A nanobody against the helical face of an anti-sigma factor antagonist

A protein surface that mixes exposed hydrocarbon with charged side chains asks two things of a partner: to cover the nonpolar part closely, and to do so without stranding polar groups away from water. The largely helical site on this anti-sigma factor antagonist from Deferribacterales posed that problem. Leucines and a methionine lay among lysines, an arginine and a glutamate.

Target sequence: MMKIHTEDYGQFKVLKVAGKVDILTSSEIRAKLADVARARISVLVVDLDKVVYMDSSGLATFLEGLKSMKEYGGVLRLVNVPERIDKVLKLMKLDQVFEVYDSVDEASRGK

Starting nanobody sequence: DVQLQASGGGSVQAGGSLRLSCVASQNILEDGVVGWYRQVPGSQRERVALIFLGVSLYAGSVEGRFTISRDNAKNSIYLQMNNLKPEDSAVYYCRATLGGDYWGQGTQVTVSS

Predicted starting complex, target first:
């Protein structure tokens, strides 16, 4: 089971994801990312602190969101990446594609 | 053991086109992150394009001019390069990550003004 919660901070938005992110649940994330892109949100921070599992379909879904936001100059940043998921990012060399930060505050500013 | 062989480089005038090919020795393309990188002497390799599960991403400097594609039946990845500029001159490398991190040997692209 997966849950998504969105928080607005004026200058940026946070998408909090909890549970398993896989082919069965990625459609919900894709819909939220489409809403973000439609609204032309400048900075989206994706908080993965409560994600317990993510496969390649989940990673591709976030990459699709990053691509969509890039078209209007927006950015998608990851925070609180669990160690297991961080290891997968590095193994696939997607850590060189996604911006990863240690906190929402840092991610909101790009530091 | 997976080998990647890049080809299709050459010399063209600015505004011209080239198509790079990269052939894998095994069928490794569908689930991995695959892409093209380029390197100018004295610099680090930079990502030009990647494709991962149907999502393609491009460097800003080549967006709209370059297209990455793959042909799973031929175990091949392509980079179509249109409207080439002198700053596109570099050695181009294909890369694939699936169970390992594999690089092609590179193919030279030279664009003259």
């Amino acid at each position: 089971m997966m849950k998504i919660h969105t928080e607005d901070y004026g200058q940026f938005k946070v998408l909090k994801v909890a549970g398993k992110v896989d082919i069965l649940t990625s459609s919900e994330i894709r819909a939220k990312l489409a809403d973000v892109a439609r609204a032309r949100i400048s900075v989206l921070v994706v908080d993965l602190d409560k994600v317990v599992y993510m496969d390649s379909s989940g990673l591709a879904t976030f990459l699709e969101g990053l691509k969509s936001m890039k078209e209007y100059g927006g950015v998608l940043r990851l925070v609180n990446v669990p160690e297991r998921i961080d290891k997968v990012l590095k193994l696939m060399k997607l850590d060189q594609v996604f911006e990863v930060y240690d906190s929402v505050d840092e991610a909101s500013r790009g530091k | 053991d997976v080998q990647l062989q890049a080809s299709g480089g050459g010399s063209v005038q600015a505004g011209g086109s080239l198509r790079l090919s990269c052939v894998a020795s095994q069928n490794i393309l569908e689930d991995g992150v695959v892409g093209w990188y380029r390197q100018v002497p004295g610099s680090q390799r930079e990502r030009v394009a990647l494709i991962f599960l149907g999502v393609s991403l491009y460097a800003g400097s080549v967006e709209g001019r370059f297209t990455i594609s793959r042909d799973n039946a031929k175990n091949s990845i392509y980079l179509q390069m249109n409207n080439l500029k002198p700053e596109d001159s570099a050695v181009y490398y294909c890369r694939a990550t699936l169970g390992g991190d594999y690089w092609g040997q590179g193919t030279q692209v030279t664009v003259s003004s």

Residues are numbered sequentially along each chain, without an antibody numbering scheme. All structures and changes in binding were predicted by computation, and none was confirmed by measurement.

In the starting model, the binder's CDR2 lay along the target helix running from Ser56 to Lys70, with binder Phe52 reaching across to target Met92 and Leu94. Binder Val33, in CDR1, also touched that pair, while CDR3 met the target's loop residue Lys93. Each trial made a substitution in the best design so far, the incumbent, and was judged against it.

Thr97Val, placed in the binder's CDR3, shifted predicted binding strongly in its favor. The threonine had donated a hydrogen bond to the backbone of target Met92 and rested against Lys93. Valine, nearly the same shape but with a methyl in place of the hydroxyl, gave up that bond and packed against both residues. Nonpolar contact with the methionine and the lysine's hydrocarbon stem was apparently worth more here. The variant became the incumbent.

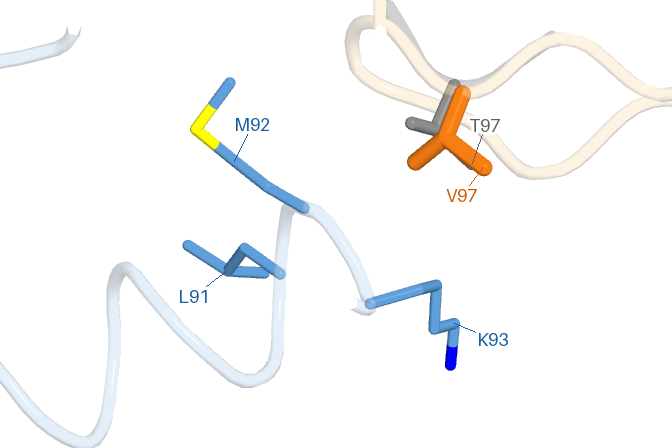
Thr97Val beside target Leu91, Met92 and Lys93, with the old side chain in gray, the new one in orange and target residues in blue. These views use one predicted model apiece and draw its polar contacts as dashes; the discussion ignores those that don't recur across predictions.

With Leu57His in CDR2, predicted binding fell sharply. The leucine had lain against target Leu63, Leu66 and Lys67, whereas the histidine variant could not be placed on the target with confidence. A polar, flat ring was probably a poor replacement on this aliphatic patch.

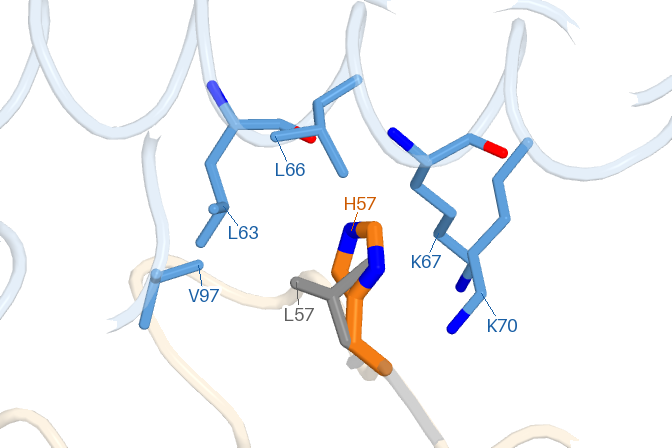
Leu57His, laid onto the earlier design's pose, with target Leu63, Leu66, Lys67, Lys70 and Val97.

For the Arg95Glu variant, in CDR3, computed affinity stayed about level. The arginine had packed against target Lys93 and hydrogen-bonded to Gln96. Glutamate instead formed a salt bridge with Lys93, as did binder Asp101. Meanwhile binder Arg47 traded its hydrogen bond to the backbone of Gln96 for one to the side chain, and binder Leu50 lost its contact with target Val97. Gains and losses may have cancelled, especially since exposed salt bridges often yield little net energy. Arg95 was retained.

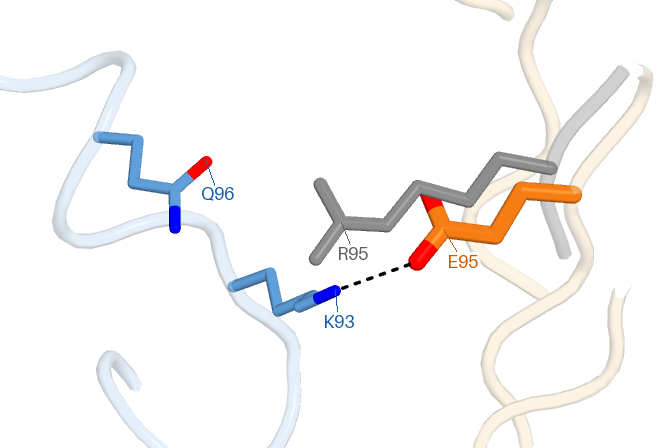
Arg95Glu with target Lys93 and Gln96.

Once Leu50Asp was in CDR2, expected affinity was far lower. The leucine had touched target Val97, and with aspartate no reliable complex emerged. Putting a carboxylate in nonpolar surroundings would be costly, whether at the interface or within the nanobody itself.

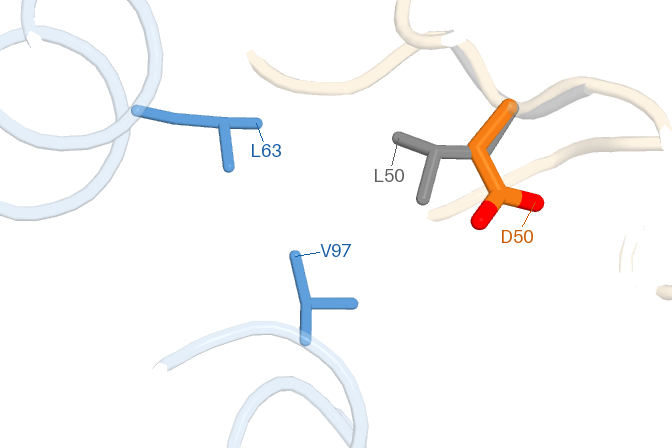
Leu50Asp, superposed on the earlier design's pose, with target Leu63 and Val97.

Introduced into the binder's CDR2, Ser56Phe impaired predicted binding. The serine had held target Lys67 through both its backbone and its hydroxyl. Phenylalanine kept only the backbone hydrogen bond, and the contact between binder Leu50 and target Val97 also lapsed. The ring seemed to offer nothing in return for the hydroxyl.

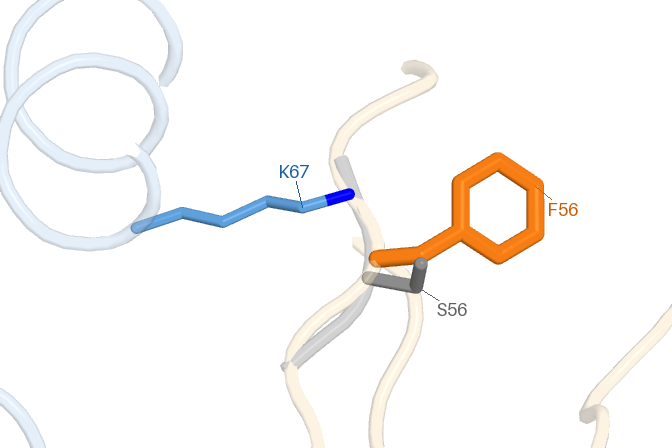
Ser56Phe with target Lys67.

The binder bearing Val97Ile was predicted to underperform the incumbent. Isoleucine packed against target Met92 and Lys93 just as valine had, but binder Arg95 lost its hold on Lys93 and Gln96, and binder Leu50 drew away from target Val97. The extra carbon may have nudged the neighboring side chains out of position, suggesting that size mattered here as well as hydrophobicity.

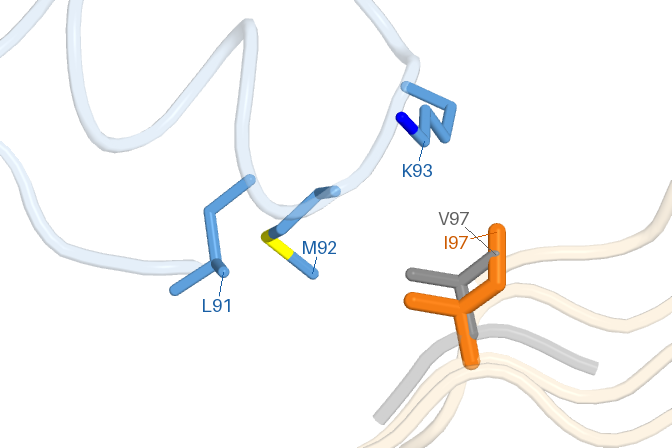
Val97Ile with target Leu91, Met92 and Lys93.

Asp101Trp, in CDR3, moved modelled binding a long way in the unfavorable direction. The aspartate had sat against target Lys93, while the tryptophan variant had no dependable binding mode. The substitution both removed a negative charge beside a lysine and added a bulky ring, and either could have been responsible.

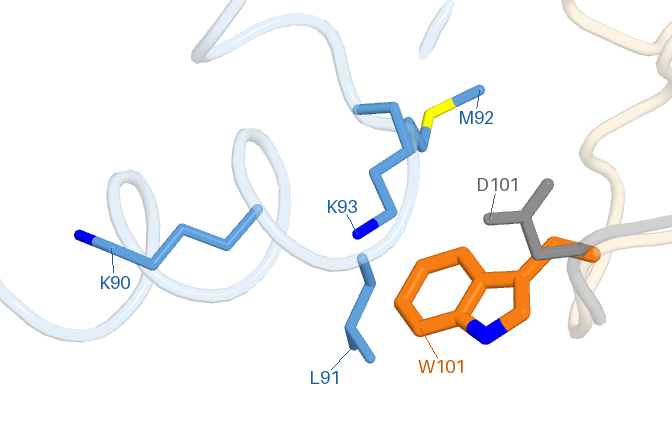
Asp101Trp with target Lys90, Leu91, Met92 and Lys93.

When Leu57Pro was made, predicted binding dropped steeply. The leucine's packing against target Leu63, Leu66 and Lys67 gave way to an uncertain placement of the whole binder. Proline is largely nonpolar, but it lacks leucine's reach and constrains the backbone, which may have distorted CDR2.

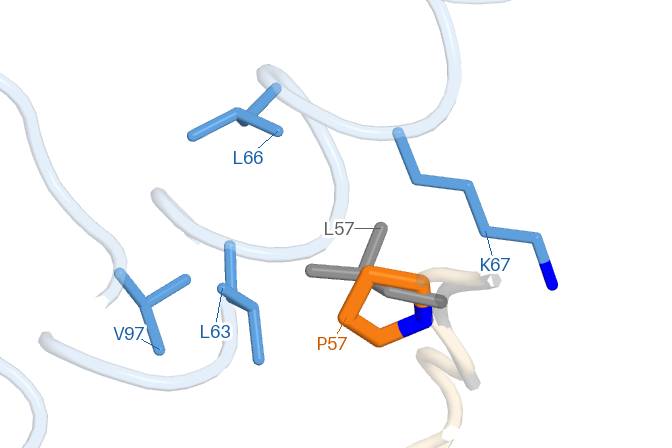
Leu57Pro, laid onto the earlier design's pose, with target Leu63, Leu66, Lys67 and Val97.

For the Ser56Tyr variant, computed affinity fell far below the incumbent's. Both the backbone and side-chain hydrogen bonds from the binder's serine to target Lys67 disappeared, leaving tyrosine only grazing the lysine, and binder Leu50 again lost target Val97. A hydroxyl at the end of a long ring evidently could not stand in for one close to the backbone.

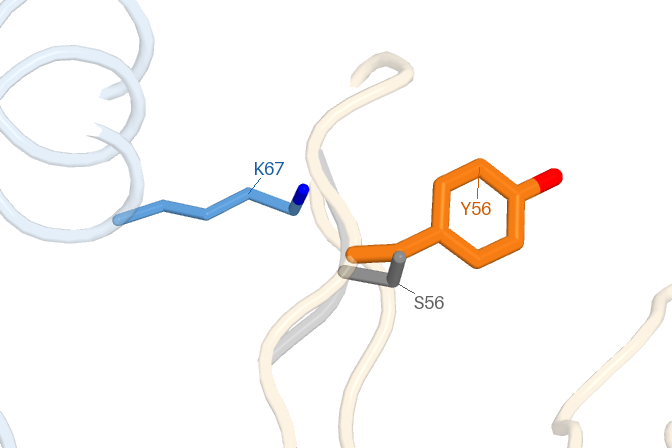
Ser56Tyr with target Lys67.

With Val55Tyr in CDR2, expected affinity was much lower. Valine had nestled against target Leu63, Glu64 and Lys67, and the tyrosine variant yielded no trustworthy complex. The space along the helix was probably too tight for an aromatic ring.

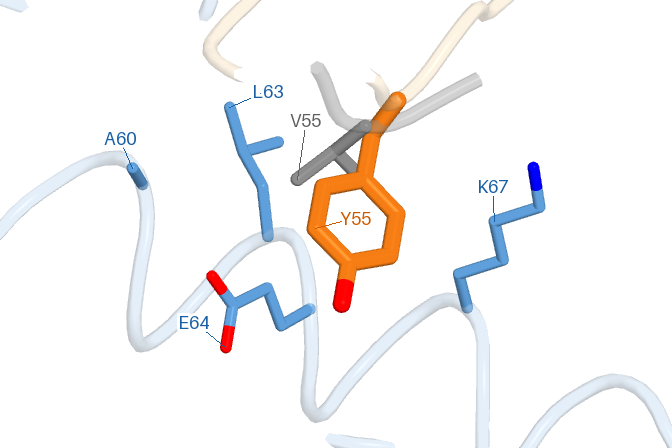
Val55Tyr with target Ala60, Leu63, Glu64 and Lys67.

Leu57Ala severely impaired predicted binding. A methyl group could hardly span target Leu63, Leu66 and Lys67 as leucine had, and the binder's position became uncertain. Because alanine adds neither polarity nor proline's constraint, the result pointed to the leucine's nonpolar bulk as the property that histidine and proline had also failed to supply.

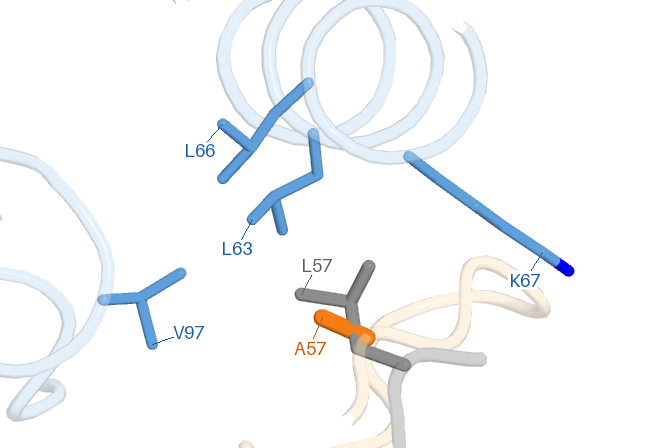
Leu57Ala with target Leu63, Leu66, Lys67 and Val97.

The binder bearing Asp31Asn, in CDR1, outperformed the incumbent in the predictions. Neither residue made a persistent contact with the target, so the contacts did not explain the gain. Removing the charge may have altered the loop's conformation or longer-range electrostatics. Asn31 was carried forward alongside Val97 in the new incumbent.

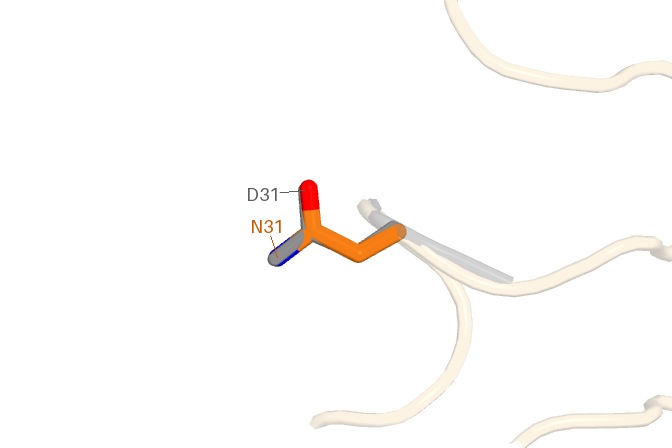
Asp31Asn, with no target residue close enough to be drawn.

Leu50Pro shifted predicted binding heavily for the worse. In this incumbent the leucine only brushed target Leu63 and Val97, yet the proline variant could not be positioned reliably. So slight a contact would hardly account for the loss, and a disturbed backbone at the base of CDR2 seemed the likelier cause.

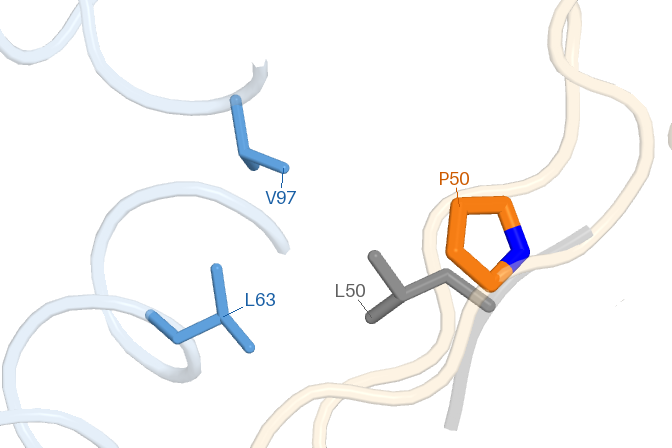
Leu50Pro, superposed on the earlier design's pose, with target Leu63 and Val97.

When Ser56Gly was made in the binder, modelled binding went down. Glycine preserved the backbone hydrogen bond to target Lys67 but lost the one from the side chain. Since the smallest residue also fell short, bulk alone could not explain the results at this position. The serine hydroxyl probably contributed, although glycine's flexibility may have carried its own cost.

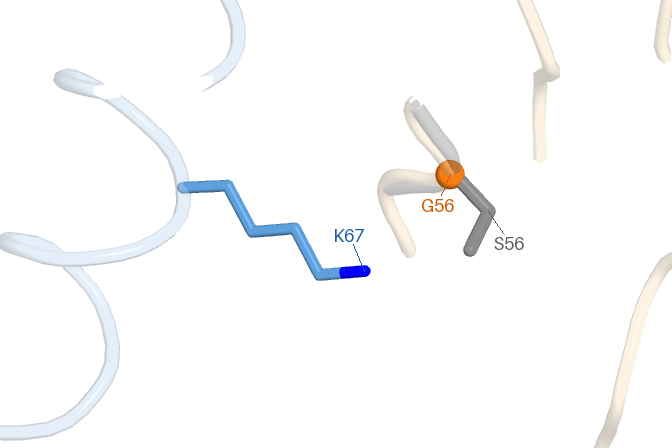
Ser56Gly with target Lys67.

For the Leu50Trp variant, predicted affinity fell markedly. The leucine's light touch on target Leu63 and Val97 was not enlarged into a better contact, and no convincing complex was obtained. Taken with aspartate and proline, this suggested that leucine's particular size and shape helped to support CDR2.

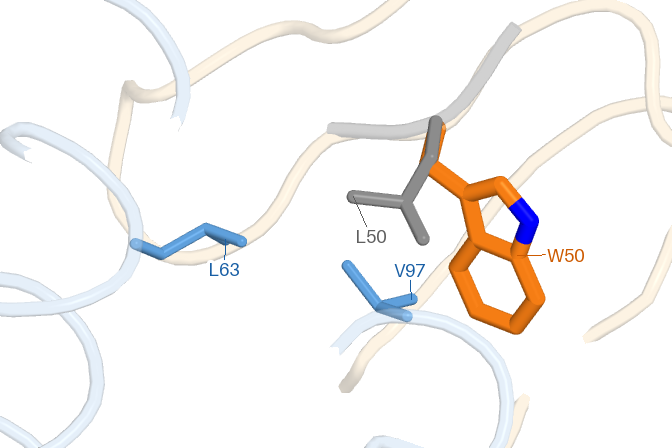
Leu50Trp with target Leu63 and Val97.

Once Val55Pro was in the sequence, computed affinity was far lower. Valine's fit against target Leu63, Glu64 and Lys67 was replaced by no well-defined arrangement. Proline is close to valine in size, so this position seemed to need the right shape and backbone geometry as well as compactness.

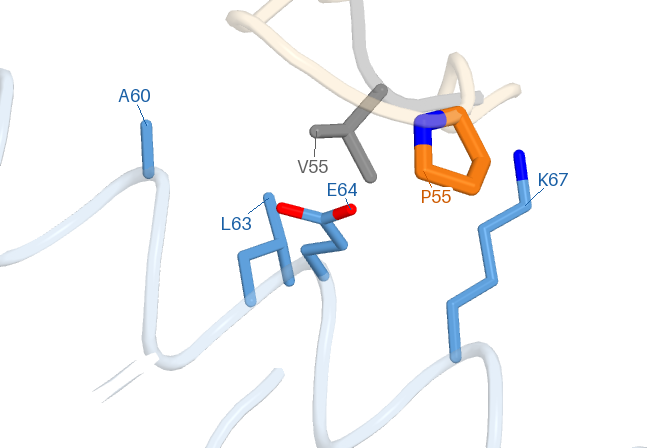
Val55Pro with target Ala60, Leu63, Glu64 and Lys67.

Introduced into CDR2, Leu53Glu greatly weakened predicted binding. Leucine had covered target Ser56 and Ala60. Glutamate still touched the alanine and gained a hydrogen bond to that serine, but this presumably did not repay the lost nonpolar cover and the cost of partly dehydrating a charge.

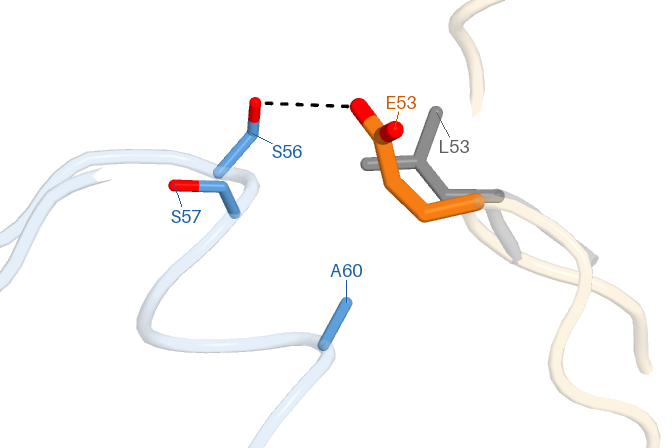
Leu53Glu with target Ser56, Ser57 and Ala60.

The binder bearing Gly54Tyr, also in CDR2, was predicted to outperform the incumbent. Glycine had made no lasting contact. Tyrosine laid its ring against target Ala60 and Glu64 and hydrogen-bonded to Arg30 and Glu64, a pairing suited to a hydroxyl that can both accept and donate. A salt bridge between binder Glu63 and target Lys70 was lost, but the newly occupied surface appeared to outweigh it. The substitution was kept.

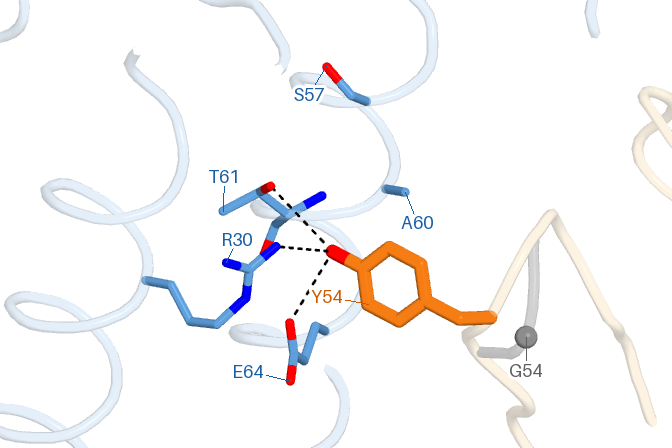
Gly54Tyr with target Arg30, Ser57, Ala60, Thr61 and Glu64.

The best design overall was therefore Asp31Asn + Gly54Tyr + Thr97Val. It had a confidently modelled interface and was predicted to bind far better than the starting nanobody.

Final sequence: DVQLQASGGGSVQAGGSLRLSCVASQNILENGVVGWYRQVPGSQRERVALIFLYVSLYAGSVEGRFTISRDNAKNSIYLQMNNLKPEDSAVYYCRAVLGGDYWGQGTQVTVSS

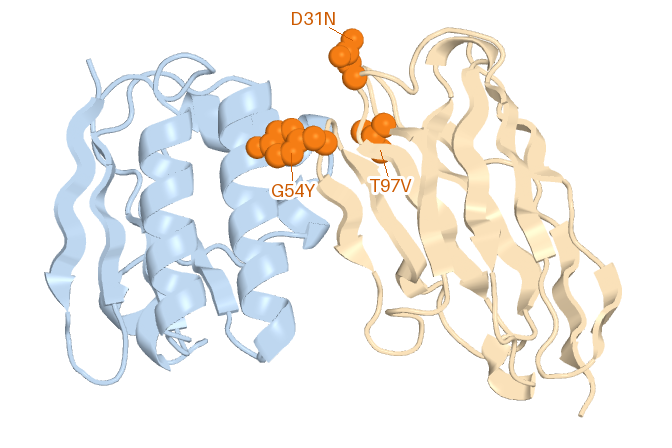
The whole final complex, with the target in pale blue, the binder in pale orange and the side chains that differ from the start as orange spheres.

The predictions favored a binder that covered this target's nonpolar surface with closely fitted side chains. Binder Phe52 and Val33, neither of them varied, lay over target Met92 and Leu94. Along the helix, the preferred binder residues were leucine at 53 over target Ala60, compact valine at 55 against Leu63, and leucine at 57 against Leu63 and Leu66, with Leu50 probably supporting the loop. Beside target Met92, binder position 97 did better with valine than with threonine or isoleucine.

Among the polar positions, the models favored tyrosine at binder 54, reaching target Arg30 and Glu64, and neutral asparagine at 31. Serine was preferred at 56 beside target Lys67, although only its backbone hydrogen bond persisted in the final model, and the backbone of binder Tyr58 held target Lys70. Near target Lys93, aspartate was preferred to tryptophan at binder 101, while 95 accepted either charge. The changes to avoid, on these predictions, were proline in CDR2 at 50, 55 or 57, polar or shortened replacements for its leucines, and large rings at 50, 55, 56 or 101. An aromatic ring paid off only where it filled an unused space and found partners for its hydroxyl.